User: The target is a DUF2141 domain-containing protein: MGLGAGLALPARAASLQLNFPDLKPVGQIAWAIHSDAAAWARRGPPLRSGVARVGSPVVVDLPAGQYGVMAYHDRNSDLKLNTLPIGLPTEPYGFSNNSRGRFGPPSWEAARFTLPAEGLQQSIRLR
The starting antibody Fv, numbered sequentially along each chain, is: VH: QVQLVQSGAEVKKPGSSVKVSCKASGGENEIHLAIWVRQAPGQGLEWMGRIITESGTTNYAQKFQGRVTITADKSTTTAYMELSSLRSEDTAVYYCARLVVTPFFSGILDWGQGTLVTVSS VL: DIQMTQSPSTLSASVGDRVTITCRASQSISSNLAWYQQKPGKAPKLLIYKANKLQSGVPSRFSGSGSGTEFTLTISSLQPDDFATYYCQQYYSTRLTFGQGTKLEIK

Predicted starting complex, target first:
């Protein structure tokens, strides 16, 4: 495509749809999207985040690229991932590619996926 | 980076109400979780309440229950805080802020510039 | 609500000093604690989350520790830019609360 010289073009936005199937219709879903392996490993601030109703898809417009998703089912609407005294989560949670870690989130390599220019739908099971 | 721009300073009489606005702009301009925090002169930070913008669900500090109303308008990406029955001790800077929550992170990442509300007789 | 108590209320120190600020919660909050820095006339800035994790862009001289009810913020070698007021804040409860603040002043 011919484009004017000297203009910076924005990255084309692609539509990412996240579905969180098979949840009781109570509470809400807290979700986060990372594009940075270091922030993922540190469990730091995400690129995008939000709160969604159970049963509603999450749709986010992002440039085509690499992303990782984490989310949990905030069943009691307290906006925190509840745990047992030993630190194990008591609320359902999950990650992109339905990946899981042993003692925390899965690696970036396990969780990351490519969002192509035409968009992508990913279903993430929270357990 | 999101920018939170608040409405301007106000001078109010005791017994009246104030409504402060907070508009999100910049790259990501959605606020999913908005909180309001105030700071009286020479004093610390005091959380007032929170709204989940998708559902309109609010949670207020006990101290403000019955006097504060927090609302949001998704179409304009603006949150509002209204405080009624104003008293002199309500003189403070009022901040809106964006709370970010993930399974492993929670933090107040973006703060508005603050709105001074002066309540004088 | 969960009460957060900071000590000291005011701390005088010199550039180069190691300073420690403490924060006590009225009940266990696990590690759900954040630290903020506030300079006069400006909004607070996040320093530390989850009790001991350093926010991006924050100098490594800042560190946090603790869990349960007792928490500390440490500045290993105080710099001129660090004179400010510091707040702890719990996010264990849906009703967020802040400590009363610690003003760090130049000696």
């Amino acid at each position: 495509m011919g484009l004017g010289a000297g203009l910076a073009l924005p990255a084309r936005a692609a539509s990412l749809q996240l579905n969180f199937p098979d949840l009781k219709p109570v509470g809400q879903i807290a979700w986060a999207i990372h594009s940075d392996a270091a922030a993922w490993a540190r469990r730091g601030p995400p690129l995008r985040s939000g709160v969604a109703r159970v049963g509603s898809p999450v749709v986010v417009d992002l440039p085509a690229g690499q992303y990782g998703v984490m989310a949990y089912h905030d069943r009691n609407s307290d906006l925190k991932l509840n745990t047992l005294p030993i630190g194990l989560p008591t609320e359902p949670y999950g990650f992109s590619n339905n990946s899981r870690g042993r003692f925390g989130p899965p690696s970036w390599e396990a969780a990351r996926f490519t969002l192509p220019a035409e968009g992508l739908q990913q279903s993430i099971r929270l357990r | 980076q999101v920018q939170l721009v608040q409405s301007g300073a106000e001078v109010k009489k005791p017994g009246s109400s104030v409504k402060v606005s907070c508009k999100a702009s910049g790259g990501e301009n959605e606020i999913h979780l908005a909180i309001w925090v105030r700071q009286a002169p020479g004093q610390g930070l005091e959380w007032m309440g929170r709204i989940i913008t998708e559902s309109g669900t609010t949670n207020y500090a006990q101290k403000f229950q019955g006097r504060v109303t927090i609302t949001a308008d998704k179409s304009t990406t603006t949150a509002y805080m209204e405080l009624s029955s104003l008293r002199s001790e309500d003189t403070a800077v009022y901040y809106c802020a964006r709370l970010v929550v993930t399974p492993f992170f929670s933090g107040i990442l973006d703060w508005g510039q603050g709105t001074l509300v002066t309540v004088s007789s | 609500d969960i009460q957060m108590t900071q000590s000291p209320s005011t701390l005088s120190a010199s550039v180069g000093d190691r300073v420690t600020i403490t924060c006590r919660a009225s009940q266990s909050i696990s590690s759900n604690l954040a630290w903020y820095q506030q300079k006069p006339g400006k909004a607070p800035k996040l320093l530390i989350y989850k009790a001991n994790k350093l926010q991006s862009g924050v100098p490594s001289r800042f560190s946090g520790s603790g869990s349960g009810t007792e928490f500390t913020l440490t500045i290993s070698s105080l710099q001129p830019d660090d004179f400010a007021t510091y707040y702890c804040q719990q996010y264990y409860s849906t009703r967020l609360t802040f400590g009363q603040g610690t003003k760090l002043e130049i000696k």

Expert: All structures here are computed, and every verdict on binding comes from a prediction rather than a measurement.

User: What happens with heavy Val101Leu and Phe104His? In CDR-H3, Val101 rests against target Tyr72 and Leu79, and Phe104 against target Arg43, Met70, Phe95 and Pro105.

Expert: Predicted affinity is far lower, so the starting design remains the incumbent. No reliable binding mode emerges. Leucine may crowd its site, or polar histidine may suit the largely hydrophobic patch poorly.

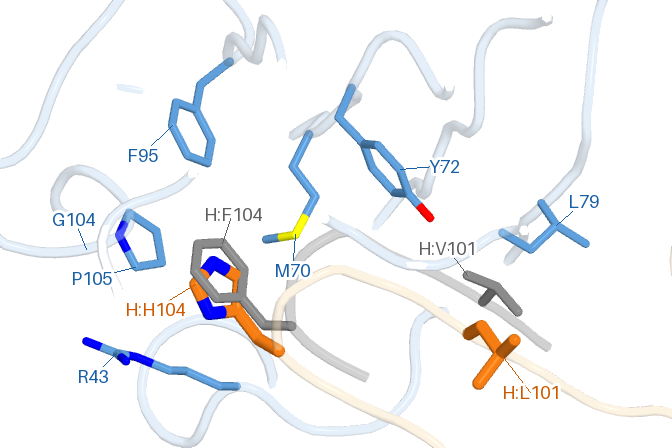
Heavy Val101Leu and Phe104His near target Met70, Tyr72, Leu79 and Phe95, with old side chains gray, new ones orange and target residues blue. In every panel, a dashed line is a polar contact in that particular model; the text follows the consensus of the predictions, so the two can differ.

User: And heavy His32Leu, in CDR-H1, where histidine lies against target Gly50?

Expert: The calculation disfavors it. Leucine touches target Gly50 and Val51, but the antibody shifts, breaking contacts from heavy Leu33 to target Val51, heavy Arg50 to target Leu79, and heavy Glu54 to target Arg53. That rearrangement probably costs more than leucine gains.

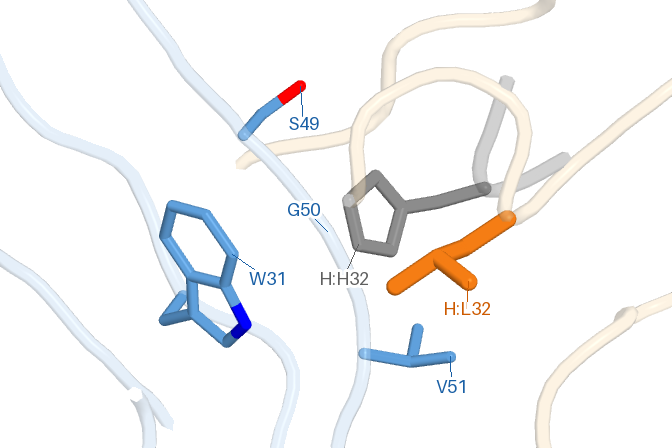
Heavy His32Leu beside target Gly50 and Val51.

User: Heavy Glu30, also in CDR-H1, has no persistent contact with the target. How does Glu30Arg fare?

Expert: It is expected to be a stronger binder and becomes the incumbent. Arginine finds no lasting partner either, and the salt bridge from heavy Glu54 to target Arg53 drops out, so the contacts do not explain the gain.

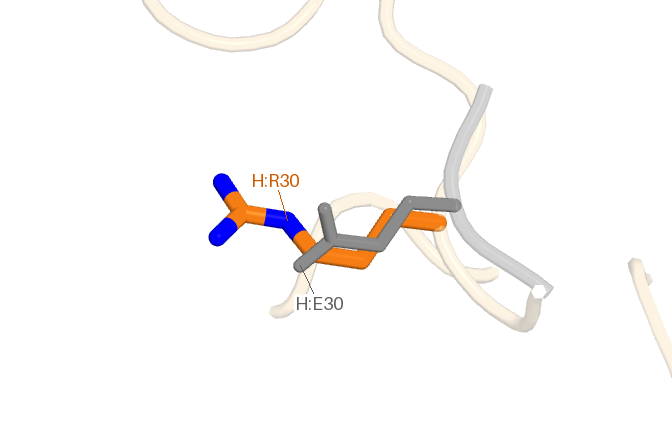
Heavy Glu30Arg, with no target residue close enough to draw.

User: What about light Thr94Val? This CDR-L3 threonine sits against target Asp78.

Expert: Predicted affinity is lower, and the incumbent stays. Valine still meets Asp78, while heavy Leu109 loses its contact with target Pro45. Valine has threonine's shape without its hydroxyl, which may make it a poorer neighbor for a carboxylate.

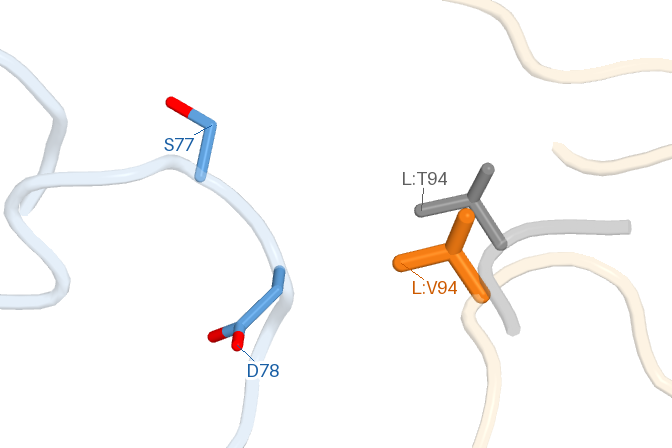
Light Thr94Val near target Ser77 and Asp78.

User: Light Gln55, in CDR-L2, only grazes target Pro45. What does Gln55Leu do?

Expert: The calculation favors it, making this design the incumbent, with heavy Arg30 retained. Leucine settles against Pro45, whose nonpolar ring probably suits a hydrocarbon side chain better than an amide.

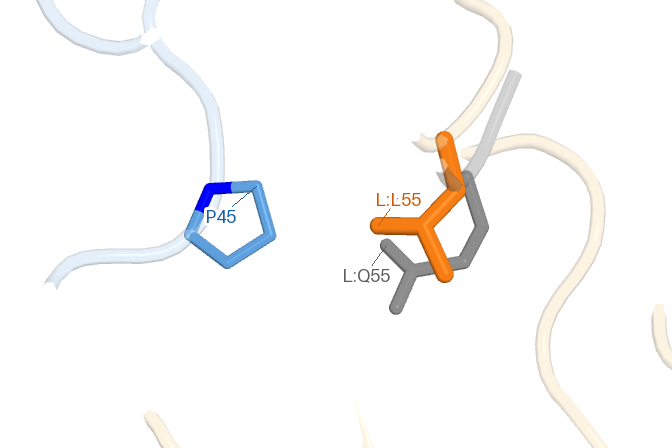
Light Gln55Leu beside target Pro45.

User: Suppose heavy Glu28Tyr comes with Phe104Gln. Glu28, in CDR-H1, forms a salt bridge with target Arg48, and Phe104 now touches target Gly104 alongside its earlier partners.

Expert: That design is expected to be a much weaker binder. Tyrosine hydrogen-bonds to Arg48, but glutamine keeps only target Arg43. Heavy Leu33, Arg50 and Pro103 also lose target Val51, Leu79 and Met70, respectively. Vacating the hydrophobic patch is a likely cause, though the lost salt bridge may contribute.

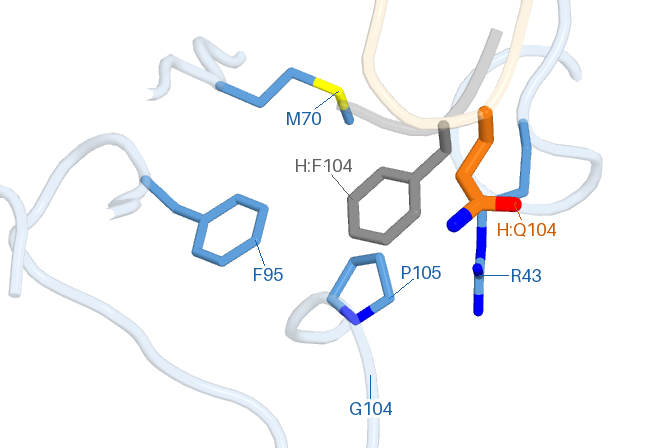
Heavy Phe104Gln near target Arg43, Met70, Phe95 and Pro105.

User: And heavy Arg98His with Leu109Gly? At the two ends of CDR-H3, Arg98 brushes target Ser49 and Leu109 brushes target Pro45.

Expert: The pair is strongly disfavored by the calculation, which cannot place the antibody with confidence. Such faint contacts hardly account for that; one or both residues may instead support the loop's shape.

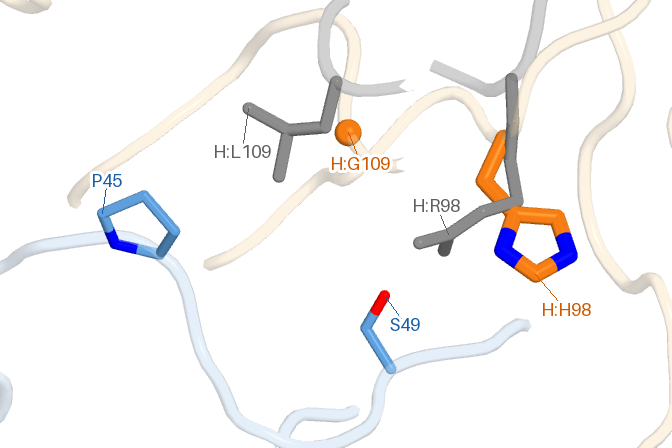
Heavy Arg98His and Leu109Gly near target Pro45 and Ser49.

User: How about heavy Leu33Val with Pro103Ile? Leu33, in CDR-H1, touches target Val51 and Leu79, while Pro103, in CDR-H3, meets target Met70, Ala71, Tyr72 and Leu81.

Expert: Predicted affinity is higher, and both mutations join the incumbent. Valine keeps Leu79 but gives up Val51. Isoleucine retains proline's partners and also reaches target Tyr93 and Phe95. Fuller filling of this hydrophobic site is a plausible reason, although neither mutation is assessed alone.

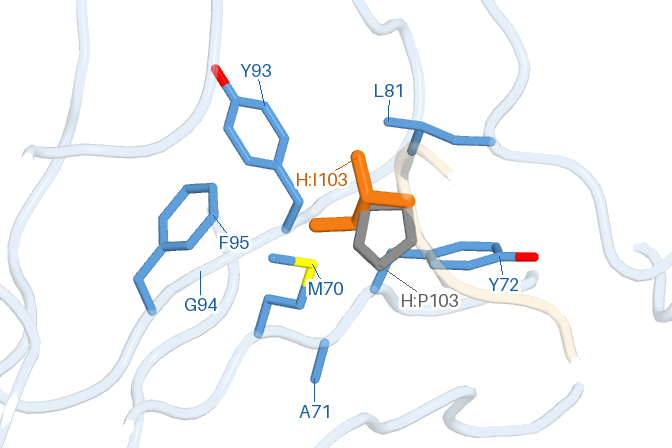
Heavy Pro103Ile among target Met70, Tyr72, Leu81, Tyr93 and Phe95.

User: What of heavy His32Pro with Glu54Val? His32 touches target Gly50 and now hydrogen-bonds to the backbone of target Val51. Glu54, in CDR-H2, again forms its salt bridge with target Arg53.

Expert: Predicted affinity is about the same, so the incumbent stands. Proline keeps Gly50 without the hydrogen bond. Valine trades the salt bridge for contact with Val51 and a backbone hydrogen bond to Arg53, so gains may offset losses.

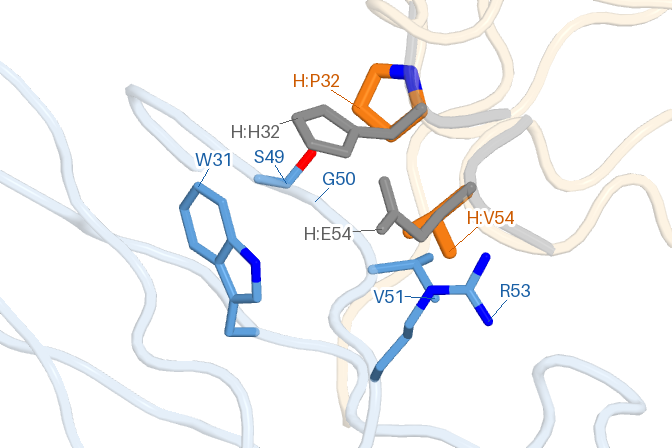
Heavy His32Pro and Glu54Val near target Gly50, Val51 and Arg53.

User: Consider heavy Ile52Leu with Phe105Gly. Ile52, in CDR-H2, contacts target Gln28, Val51 and Leu79, and Phe105, in CDR-H3, covers target Gly44 and Pro45.

Expert: A much weaker binder is expected, with no dependable model of the complex. Glycine removes an aromatic surface and may loosen the loop, while leucine's different branching may fit poorly. Either could be responsible.

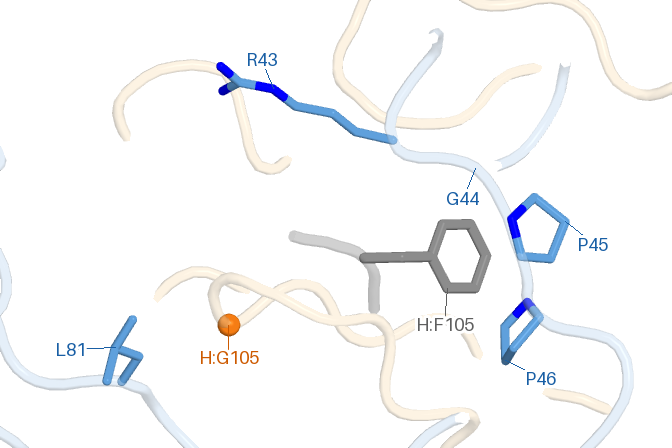
Heavy Phe105Gly, laid onto the earlier design's pose, near target Gly44 and Pro45.

User: And light Tyr92Lys with Thr94Ser, in CDR-L3? Tyr92's backbone hydrogen-bonds to target Lys80, and Thr94 adjoins target Asp78.

Expert: The calculation shows no real preference, and neither is kept. Lysine preserves the backbone bond, which needs no particular side chain. Serine only skims Asp78 and Lys80, but its hydroxyl may explain why it is tolerated where valine is not.

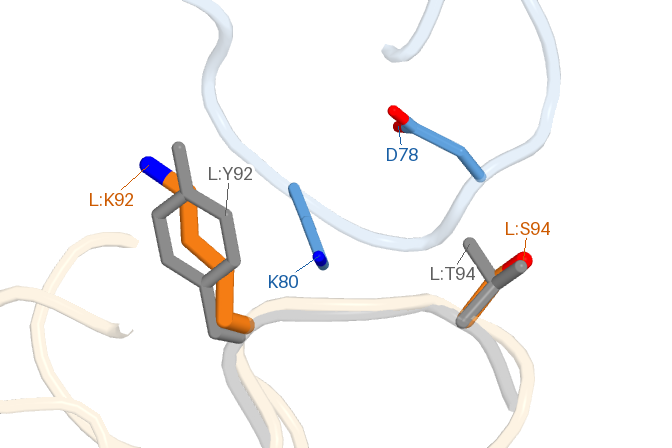
Light Tyr92Lys and Thr94Ser near target Asp78 and Lys80.

User: Heavy Thr57, in CDR-H2, has no regular partner on the target. What does Thr57Ile do?

Expert: Predicted affinity is essentially unchanged, leaving the incumbent in place. Isoleucine just reaches target Ser77, probably burying too little surface to matter.

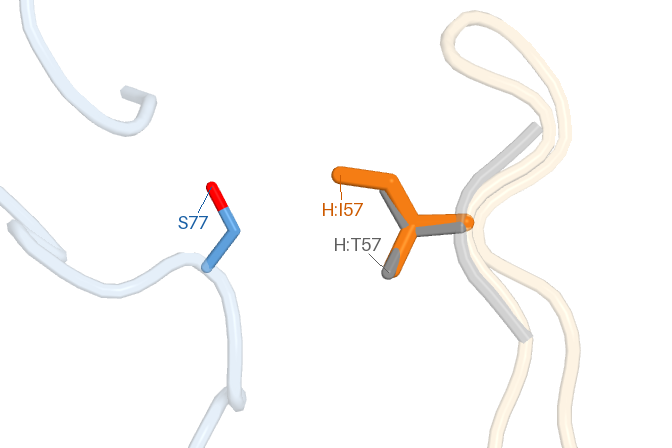
Heavy Thr57Ile near target Ser77.

User: What about heavy Arg50Ile with Phe104Asp? Arg50, in CDR-H2, leans on target Leu79, and Phe104 spans target Arg43, Met70, Phe95, Gly104 and Pro105.

Expert: Predicted affinity falls sharply. Isoleucine scarcely reaches Leu79, and aspartate forms a salt bridge with Arg43 but abandons the rest. Heavy Leu109 gains target Pro45, while heavy Glu54 loses its bridge to target Arg53. A charge pair seems a poor substitute for the buried ring, though Arg50Ile may share the blame.

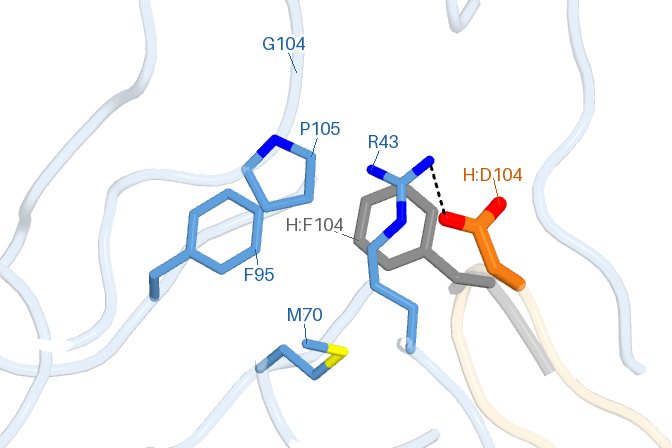
Heavy Phe104Asp near target Arg43, Met70, Phe95 and Pro105.

User: And light Lys53Ser, in CDR-L2, where lysine makes glancing contact with target Arg42?

Expert: The calculation is indifferent, so lysine stays. Serine makes no lasting contact, suggesting that this side chain contributes little.

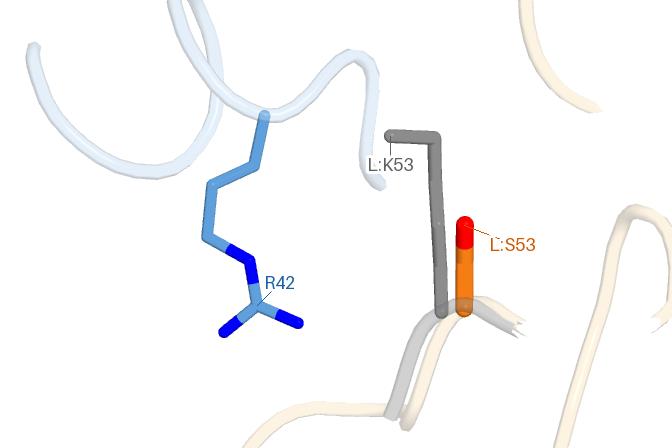
Light Lys53Ser near target Arg42.

User: How does heavy His32Pro fare alone, given histidine's contact with target Gly50 and hydrogen bond to target Val51?

Expert: It is expected to bind about as well as the incumbent, which stands. Proline keeps only Gly50, so the hydrogen bond appears dispensable, and leucine's earlier penalty more likely reflects the shift it causes. This also suggests that heavy Glu54Val is roughly neutral.

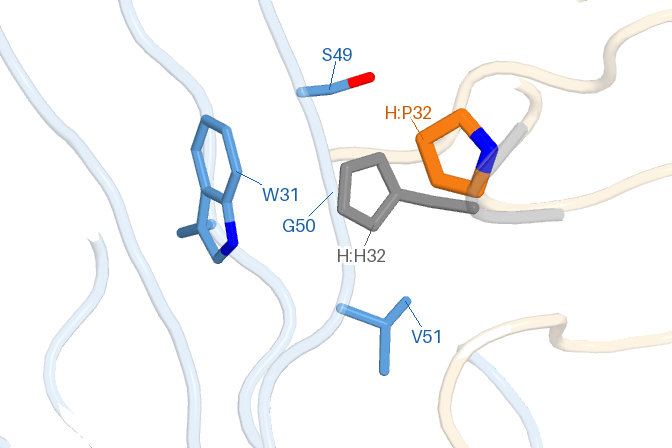
Heavy His32Pro beside target Gly50 and Val51.

User: Light Asn32, in CDR-L1, has no consistent target contact. What happens with Asn32Asp?

Expert: Predicted affinity holds about level, and the mutation is not adopted. Aspartate forms a salt bridge with target Lys80, while heavy Phe104 loses target Gly104. The new charge pair may barely repay the cost of shedding water.

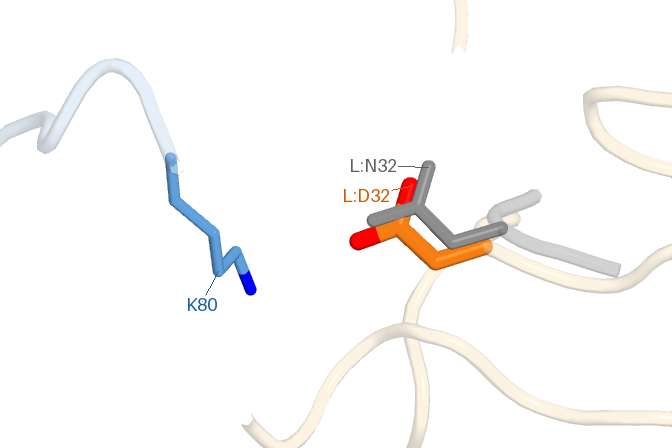
Light Asn32Asp beside target Lys80.

User: Which design comes out best, and what does this target want?

Expert: The best carries heavy Glu30Arg, Leu33Val and Pro103Ile with light Gln55Leu. Its modelled interface is confident, and its predicted affinity is far higher than the starting design's.

Its sequence is: VH: QVQLVQSGAEVKKPGSSVKVSCKASGGENRIHVAIWVRQAPGQGLEWMGRIITESGTTNYAQKFQGRVTITADKSTTTAYMELSSLRSEDTAVYYCARLVVTIFFSGILDWGQGTLVTVSS VL: DIQMTQSPSTLSASVGDRVTITCRASQSISSNLAWYQQKPGKAPKLLIYKANKLLSGVPSRFSGSGSGTEFTLTISSLQPDDFATYYCQQYYSTRLTFGQGTKLEIK

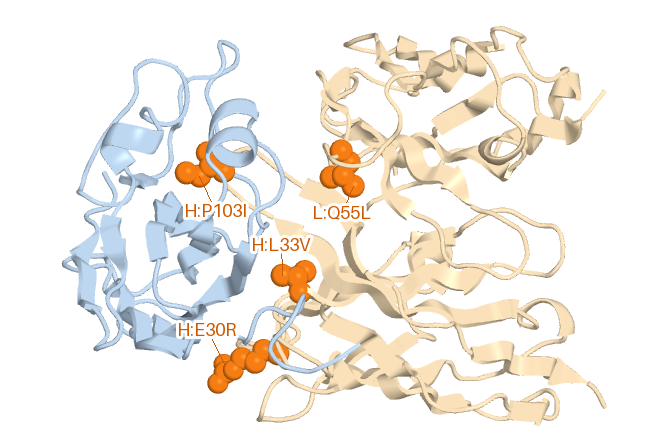
The final complex, with the target pale blue, the binder pale orange and side chains that differ from the start as orange spheres.

The predictions favor a hydrophobic CDR-H3: heavy Ile103 and Phe104 around target Met70 and Phe95, Val101 against target Leu79, and Phe105 over target Gly44 and Pro45. Nonpolar light Leu55 is also favored beside Pro45. Heavy Val33, Arg50 and Ile52 surround target Leu79, and light 94 seems to prefer a small hydroxyl-bearing residue beside target Asp78. Heavy Arg30 is favored without an evident contact to explain it.

The predictions argue against leucine at heavy 32 and valine at light 94. They also discourage polar replacements for heavy Phe104 and glycine at heavy 105 or 109, although that evidence comes only from paired mutations. Adding a peripheral salt bridge or a glancing contact brings little predicted benefit, so close nonpolar packing appears to matter most.